# Designing a minibinder against a Micrococcales VOC family protein

The binder covered a patch of a VOC family protein from Micrococcales where largely nonpolar strands met a short helix and a loop, with charged side chains around the rim.

Target sequence: MISESTAVATFSTDSIDDAIAFYGTTLGLQVLGPDTVGVEDAMVVRAAGGTAAFIYLKDDHVPATHTVLTLLVDDLDAVVAELGRAGVKPELLEWTDEQGIARGVEGMPPSAWVKDPAGNWVCFTEADMALAGGAAAA

Starting binder, 66 residues: SLSPKEQAVEEAREVAKEYGYENEKFQKFLDELEESDDDDDDDADLLAAILFLIIIIAQKKGKINL

Co-folded model of the target and the binder:
Amino acid sequence: MISESTAVATFSTDSIDDAIAFYGTTLGLQVLGPDTVGVEDAMVVRAAGGTAAFIYLKDDHVPATHTVLTLLVDDLDAVVAELGRAGVKPELLEWTDEQGIARGVEGMPPSAWVKDPAGNWVCFTEADMALAGGAAAA
Amino acid sequence: SLSPKEQAVEEAREVAKEYGYENEKFQKFLDELEESDDDDDDDADLLAAILFLIIIIAQKKGKINL
Repeated sequence: MISESTAVATFSTDSIDDAIAFYGTTLGLQVLGPDTVGVEDAMVVRAAGGTAAFIYLKDDHVPATHTVLTLLVDDLDAVVAELGRAGVKPELLEWTDEQGIARGVEGMPPSAWVKDPAGNWVCFTEADMALAGGAAAA
Repeated sequence: SLSPKEQAVEEAREVAKEYGYENEKFQKFLDELEESDDDDDDDADLLAAILFLIIIIAQKKGKINL
């Protein structure tokens, strides 16, 4: 049944090595790259809630113009500071502050966007992680 | 009998063999999954990863084009 499915974000990159460095080293996520999984041109990104993304090399990669991955975090200010120490600055958008944080948009939790090395958009959104995780578990 | 994880790993070995995909690190990855403890939720996520890896192998062998 589709309603019982498990979802994983899937998107392409133009460089597996750059994606491994970004998601693994820069973001600090667990990355299972080709040397671990034994499949060239493929990688798996895992976060605290399990597998977050499948990423594959695509020769004709074109970055999406939209968010491909949203990561739920419990303290966005701390996350943005961590990104800054890794040399990553959130994108400055019309509705963000000068740190790239969208705050005070009615009904929207604090959020920030970054681009990965392939130009894909990744969003960090502040959420109560206990409620977000608990809804999945029952 | 085999757990769902052990069955999925064995099926992945069979499919890779049918595709003629021989990679030592892939087999080691499957071995490590098969030996891991069954008591956490990571098994479902890693089963999905195996299926994704088979899809990419199929592409490398010219069966599909993503």

The binder's second helix and the preceding loop lay against target residues Leu32 to Val39, while its third helix crossed the strands carrying Ala42, Arg46 and Phe54. All structures and binding effects here were computed and would need experimental confirmation. Each variant was compared with the working design, the best one up to that point.

## Phe29Gln/Lys60His

Within the binder, Phe29Gln/Lys60His decreased predicted affinity. Phe29 had rested against target Leu32 and Val37, and Lys60 had formed salt bridges with target Glu40 and Asp41. The variant could not be placed reliably, perhaps because glutamine is polar and histidine mostly uncharged.

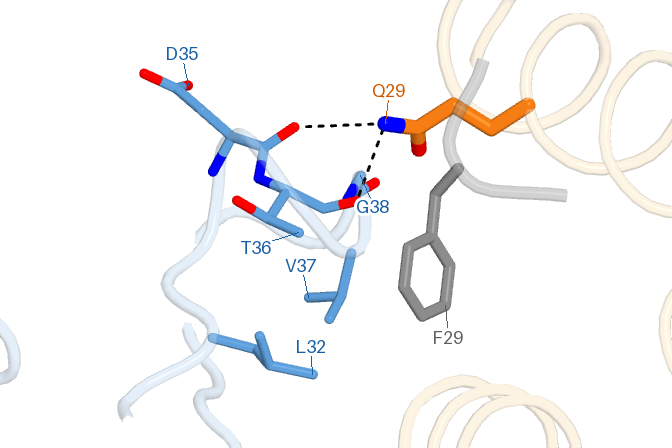
Phe29Gln near target Leu32 and Val37, with the old side chain gray, the new one orange and target residues blue. In every panel, a dashed line is a polar contact in that particular model; a bond that most other predictions lack is treated as absent in the text.

## Tyr21Leu/Asn23Gln

For Tyr21Leu/Asn23Gln, expected binding was weaker than the working design's. Both original loop residues had hydrogen-bonded to the backbone of target Gly38. Leucine has no hydroxyl and glutamine reaches farther than asparagine, either of which might explain the uncertain docking.

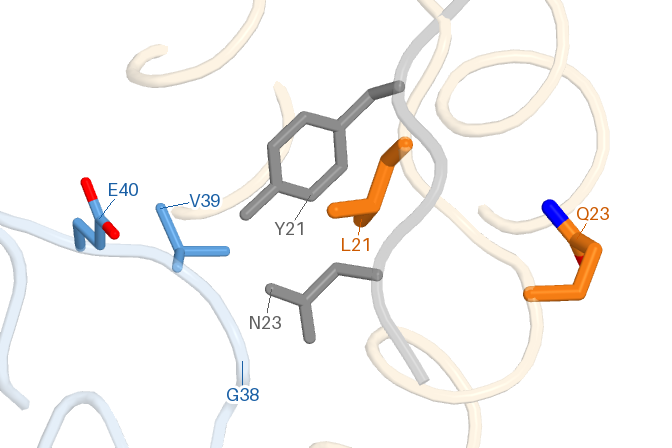
Tyr21Leu/Asn23Gln laid onto the earlier design's pose, near target Gly38, Val39 and Glu40.

## Asn23Ser/Asp45Tyr

Asn23Ser/Asp45Tyr was likely a wash. Serine kept the hydrogen bond to target Gly38, whereas tyrosine gave up aspartate's salt bridge to target Arg46 and backbone hydrogen bond to Thr51. A new contact between binder Ala49 and target Phe54 may have compensated.

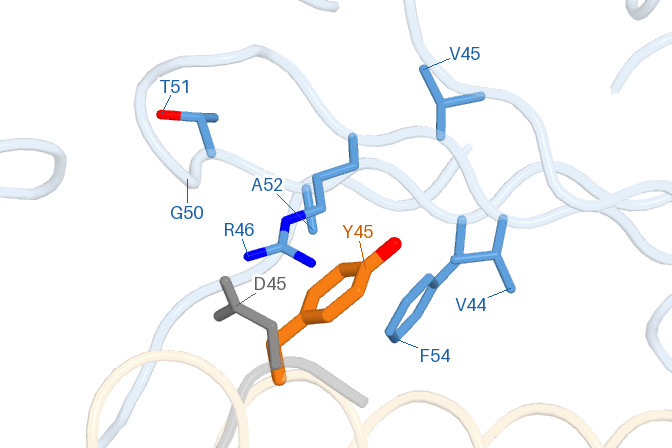
Asp45Tyr near target Arg46, Thr51 and Phe54.

## Tyr21Phe/Phe26Arg

The Tyr21Phe/Phe26Arg change lowered computed affinity. It removed the hydroxyl from position 21, which had bonded to target Gly38, and put a charge where Phe26 had covered Gly38 and Val39. Either could account for the lack of a dependable pose.

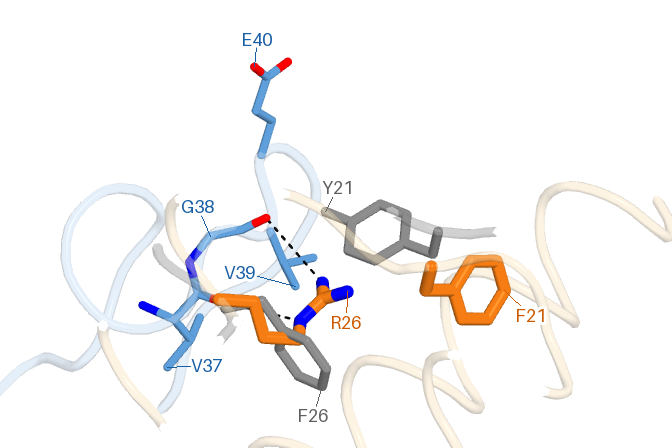
Phe26Arg and Tyr21Phe near target Gly38 and Val39.

## Phe52Leu/Ile56Trp

For Phe52Leu/Ile56Trp, expected binding was on par with the working design's. In a shifted pose, Leu52 only grazed target Val8 and Phe54, but Trp56 lay against Ala42, Phe54 and Tyr56. Binder Leu53 also reached Ala42 and Phe54, suggesting that neighbors took over the surface Phe52 had covered.

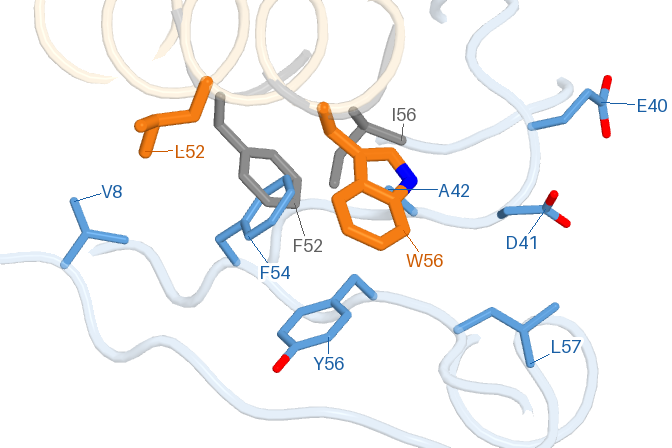
Ile56Trp and Phe52Leu near target Ala42, Phe54 and Tyr56.

## Leu53Lys/Leu66Tyr

Leu53Lys/Leu66Tyr was likely a setback. Leu53 had nestled against target Val37 and Val39, and the terminal Leu66 against target Tyr56. No reliable complex emerged, plausibly because a charge is costly to bury among valines, though the tyrosine may have contributed.

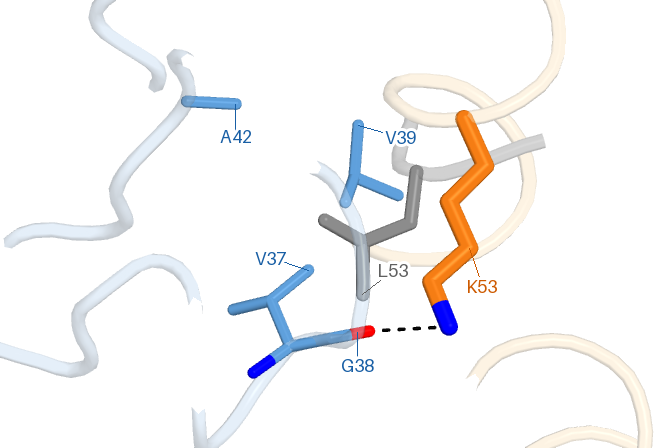
Leu53Lys near target Val37 and Val39.

## Lys25Pro/Phe26Tyr/Asp45Thr

Together, Lys25Pro/Phe26Tyr/Asp45Thr decreased predicted affinity and left the pose unresolved. The substitutions removed the charges paired with target Asp35 and Arg46 and added a hydroxyl to the ring beside Val39. Proline might also have disturbed the binder's second helix.

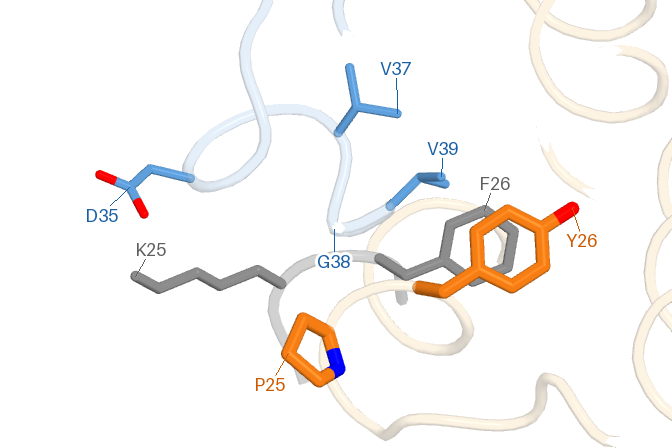
Phe26Tyr and Lys25Pro near target Asp35, Gly38 and Val39.

## Lys25Asn/Asp42Ala

Lys25Asn/Asp42Ala was expected to bind more weakly than the working design. Lys25 had paired with target Asp35, and Asp42 with target Arg46. Neutral side chains cannot form salt bridges, which may be why the binder found no clear placement.

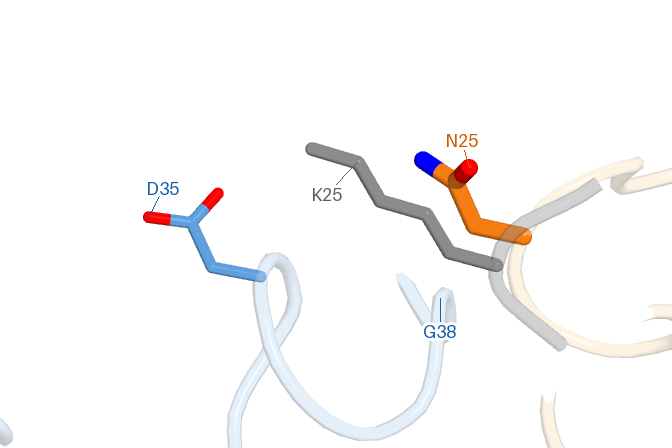
Lys25Asn near target Asp35 and Gly38.

## Asp45Glu/Lys60Glu

Asp45Glu/Lys60Glu probably made little difference. The pose shifted: Glu60 paired with target Lys58 in place of Glu40 and Asp41, while Glu45 lost Arg46 and merely brushed Thr6, Val8 and Thr51. New packing by binder residues 46, 49 and 50 apparently offset losses at 25, 26 and 52.

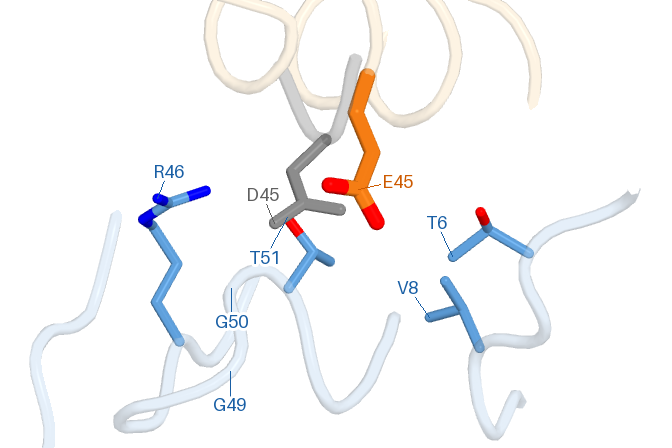
Asp45Glu near target Thr6, Val8, Arg46 and Thr51.

## Lys25Ala/Leu53Arg

The Lys25Ala/Leu53Arg change reduced modelled affinity, with no trustworthy pose. Alanine could not pair with target Asp35, and arginine brought charge to the site facing target Val37 and Val39. Both positions had also been altered in earlier weaker variants, so either could have been responsible.

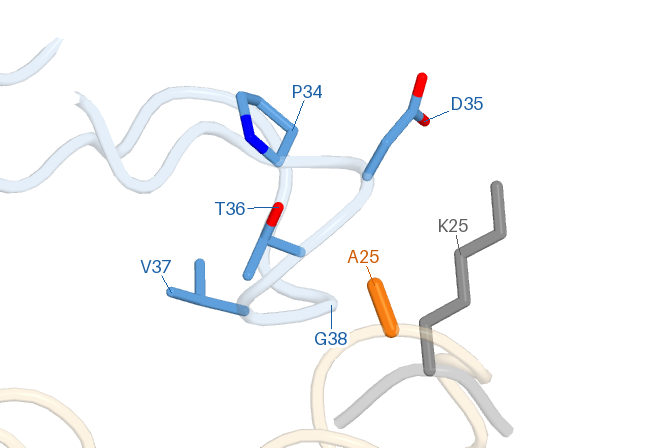
Lys25Ala laid onto the earlier design's pose, near target Asp35 and Val37.

## Phe29Tyr/Ala49Ser

For Phe29Tyr/Ala49Ser, predicted binding fell below the working design's. Phe29 had met target Leu32 and Val37, and Ala49 had lightly touched target Val44 and Phe54. Docking became uncertain, perhaps because both new hydroxyls faced nonpolar surface.

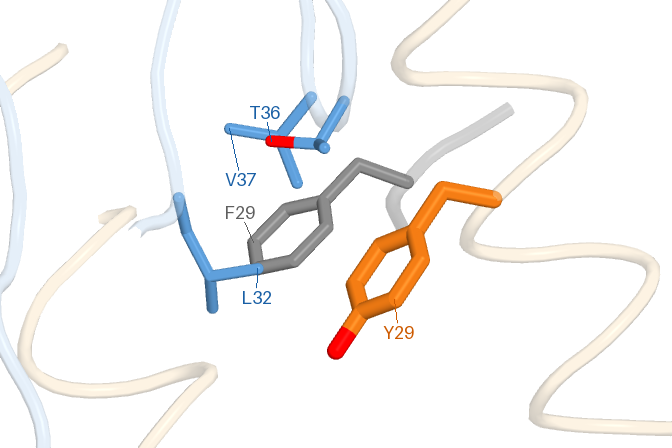
Phe29Tyr near target Leu32 and Val37.

## Phe29Tyr/Ala49Tyr

Phe29Tyr/Ala49Tyr was likely a step backward, again without a settled pose. Tyrosine might have crowded the space by target Val44 and Phe54, but the Phe29Tyr shared with the previous variant could explain both results.

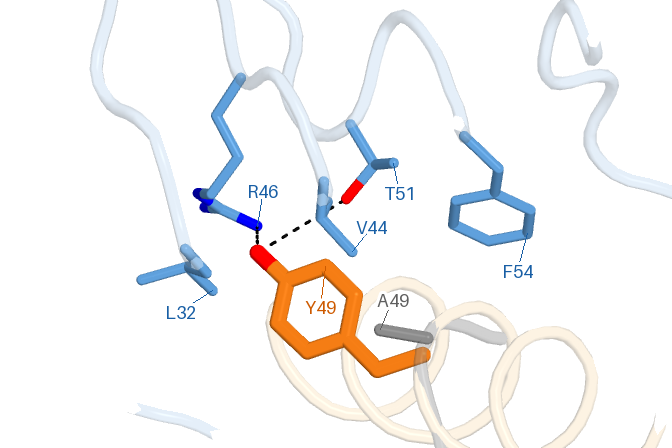
Ala49Tyr near target Val44 and Phe54.

## Phe52Pro/Lys60Pro

Within the binder, Phe52Pro/Lys60Pro decreased computed affinity. Phe52 had covered target Ala42 and Phe54, and Lys60 had engaged Glu40 and Asp41. Other replacements had been tolerated at both positions, so the ill-defined complex may have reflected proline's disruption of the third helix.

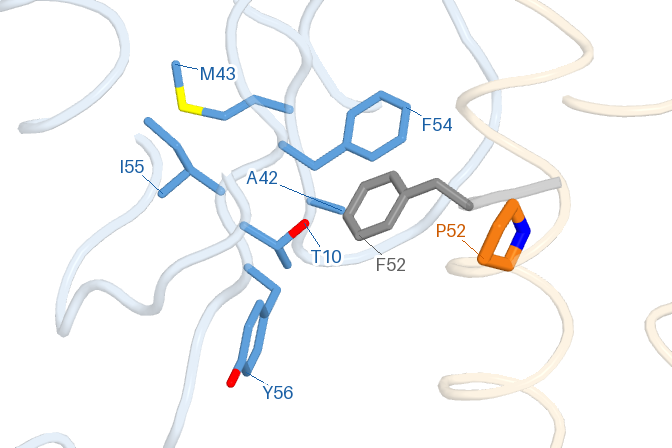
Phe52Pro near target Ala42, Phe54 and Tyr56.

## Phe26Tyr/Ile56Lys/Leu66Val

For Phe26Tyr/Ile56Lys/Leu66Val, expected binding was weaker than the working design's, and the pose was unreliable. Lysine put charge where Ile56 had met target Val39, Ala42 and Tyr56. The added hydroxyl near target Gly38 or the shorter side chain at 66 could also have mattered.

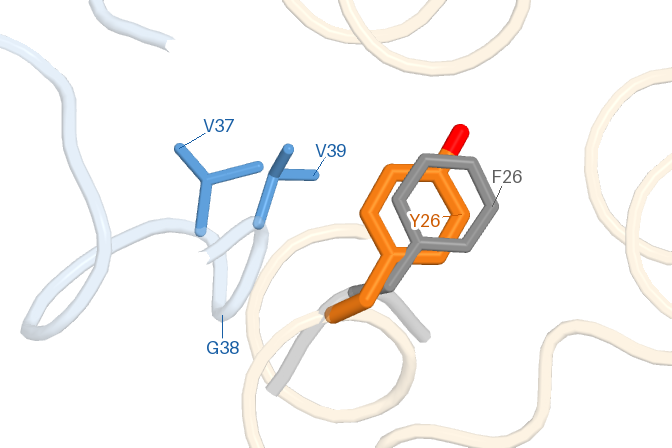
Phe26Tyr near target Val37, Gly38 and Val39.

## Leu33Val/Ala49Ile

Leu33Val/Ala49Ile was likely a large improvement, and it became the working design. Ile49 settled against target Val44, which alanine had only skimmed, and binder Asp45 gained a hydrogen bond to target Thr51. Better filling of a nonpolar gap was a plausible cause. Position 33 made no lasting target contact before or after, but an indirect effect remained possible.

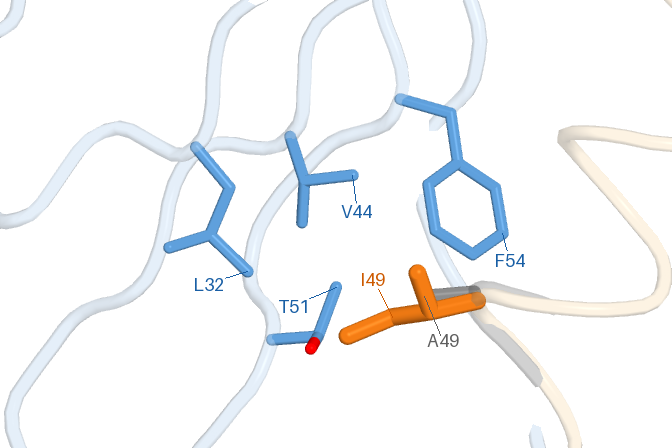
Ala49Ile near target Leu32, Val44, Thr51 and Phe54.

## Ile56Leu/Ile57Leu/Lys60Leu

The Ile56Leu/Ile57Leu/Lys60Leu change sharply decreased predicted affinity. Both isoleucines had pressed against target Val39, and Lys60 had paired with Glu40 and Asp41. Altered branching, or a nonpolar residue beside those acids, may explain why no credible pose remained.

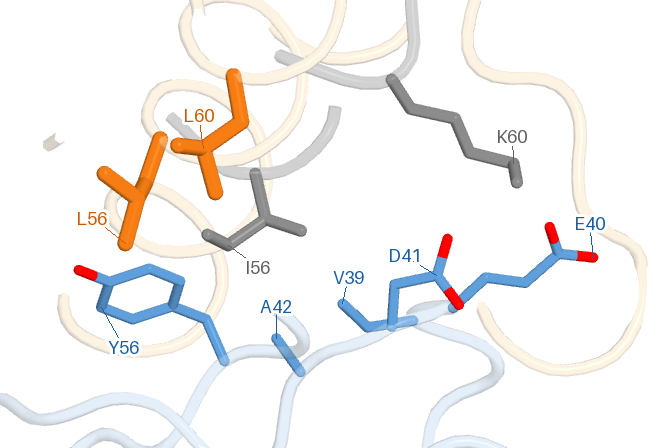
Ile56Leu and Lys60Leu near target Val39, Glu40 and Asp41.

## Lys25Leu/Asp45Ser/Ile56Thr

For Lys25Leu/Asp45Ser/Ile56Thr, expected binding was far weaker than the working design's. The charges facing target Asp35 and Arg46 were removed, and a hydroxyl entered the site by Val39 and Ala42. With the binder's placement in doubt, these effects could not be separated.

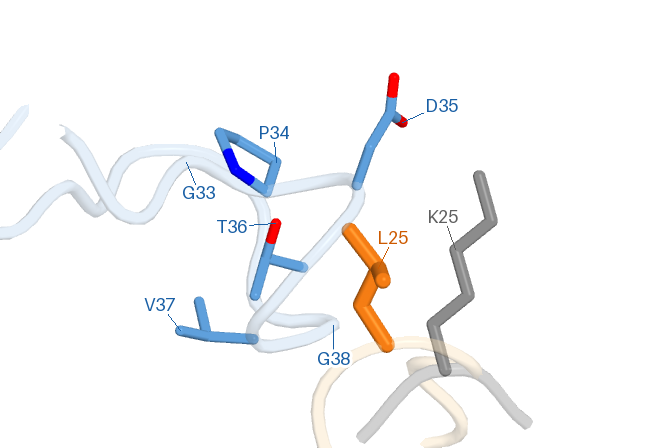
Lys25Leu laid onto the earlier design's pose, near target Asp35 and Val37.

## Asp45Glu/Leu47Ile

Asp45Glu/Leu47Ile was likely an improvement and was carried forward. Glu45 kept the salt bridge to target Arg46 and the hydrogen bonds to Thr51, while its longer chain lay along Gly50 and Thr51. Binder Ile49 now also reached target Phe54, and position 47 stayed clear of the target. Glutamate had lost Arg46 when combined with Lys60Glu, so its fit apparently depended on context.

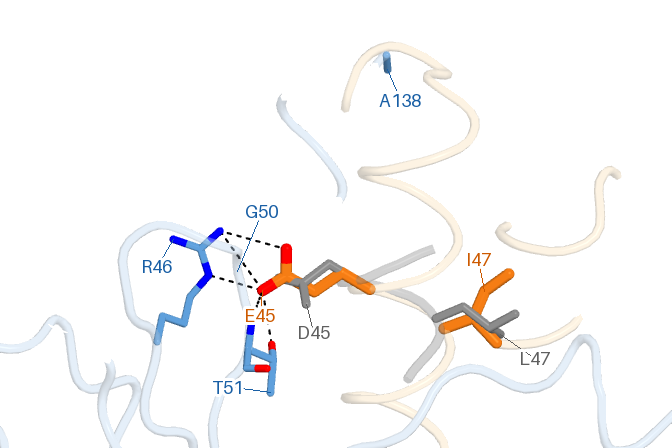
Asp45Glu and Leu47Ile, with target Arg46, Gly50 and Thr51.

## Leu51Tyr/Ile55Met/Ile56Val

Within the binder, Leu51Tyr/Ile55Met/Ile56Val increased predicted affinity, and all three substitutions were kept. Val56 retained target Val39, Asp41 and Ala42 but lost Tyr56, while positions 51 and 55 had no persistent target contacts. Binder Phe52 reached target Ile55, Gln59 hydrogen-bonded to the backbone of target Leu57, and Asn65 to target Lys58. The smaller valine may have let the helix sit closer, though no substitution was tested alone.

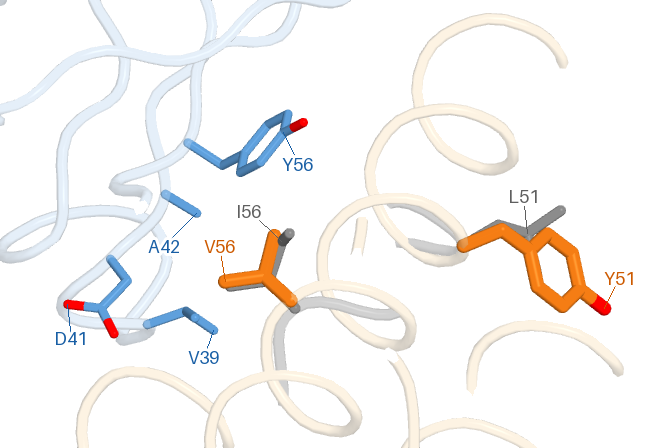
Ile56Val and Leu51Tyr, with target Val39, Asp41, Ala42 and Tyr56.

## The final design

The best design overall combined Leu33Val/Asp45Glu/Leu47Ile/Ala49Ile/Leu51Tyr/Ile55Met/Ile56Val. It was predicted to bind far better than the starting design, and its interface was modelled with confidence.

Final sequence: SLSPKEQAVEEAREVAKEYGYENEKFQKFLDEVEESDDDDDDDAELIAIIYFLIMVIAQKKGKINL

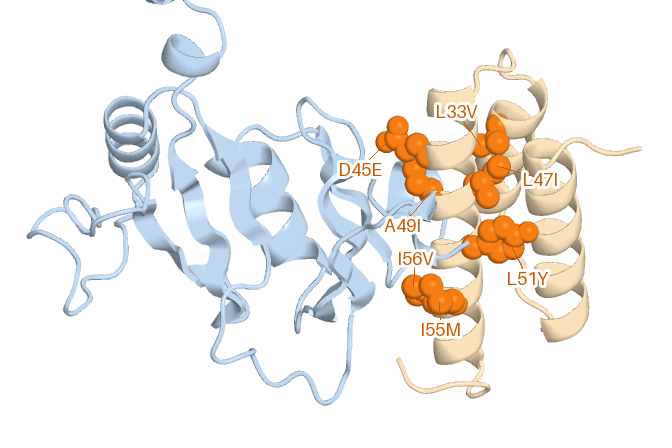
The final complex, with the target pale blue, the binder pale orange and side chains that differ from the start as orange spheres.

## What this target wanted from a binder

The predictions favored a nonpolar center. Binder Phe26, Phe29, Leu53 and Ile57 covered target Val37 to Val39, while Ile49, Phe52 and Val56 covered the surface formed by Ala42, Val44 and Phe54. A branched aliphatic side chain at 49 accompanied the largest predicted gain.

At the rim, they favored hydrogen-bond donors at binder positions 21 and 23 for target Gly38, lysine at 25 for Asp35, glutamate at 45 for Arg46 and Thr51, and lysine at 60 for Glu40 and Asp41. Positions 45 and 60 showed some latitude, whereas every variant that replaced Lys25 fared worse.

The predictions disfavored charged or polar side chains in the nonpolar center, including tyrosine at 26 or 29, and proline in the helices. Because substitutions always came in groups, these preferences remained inferences about individual positions.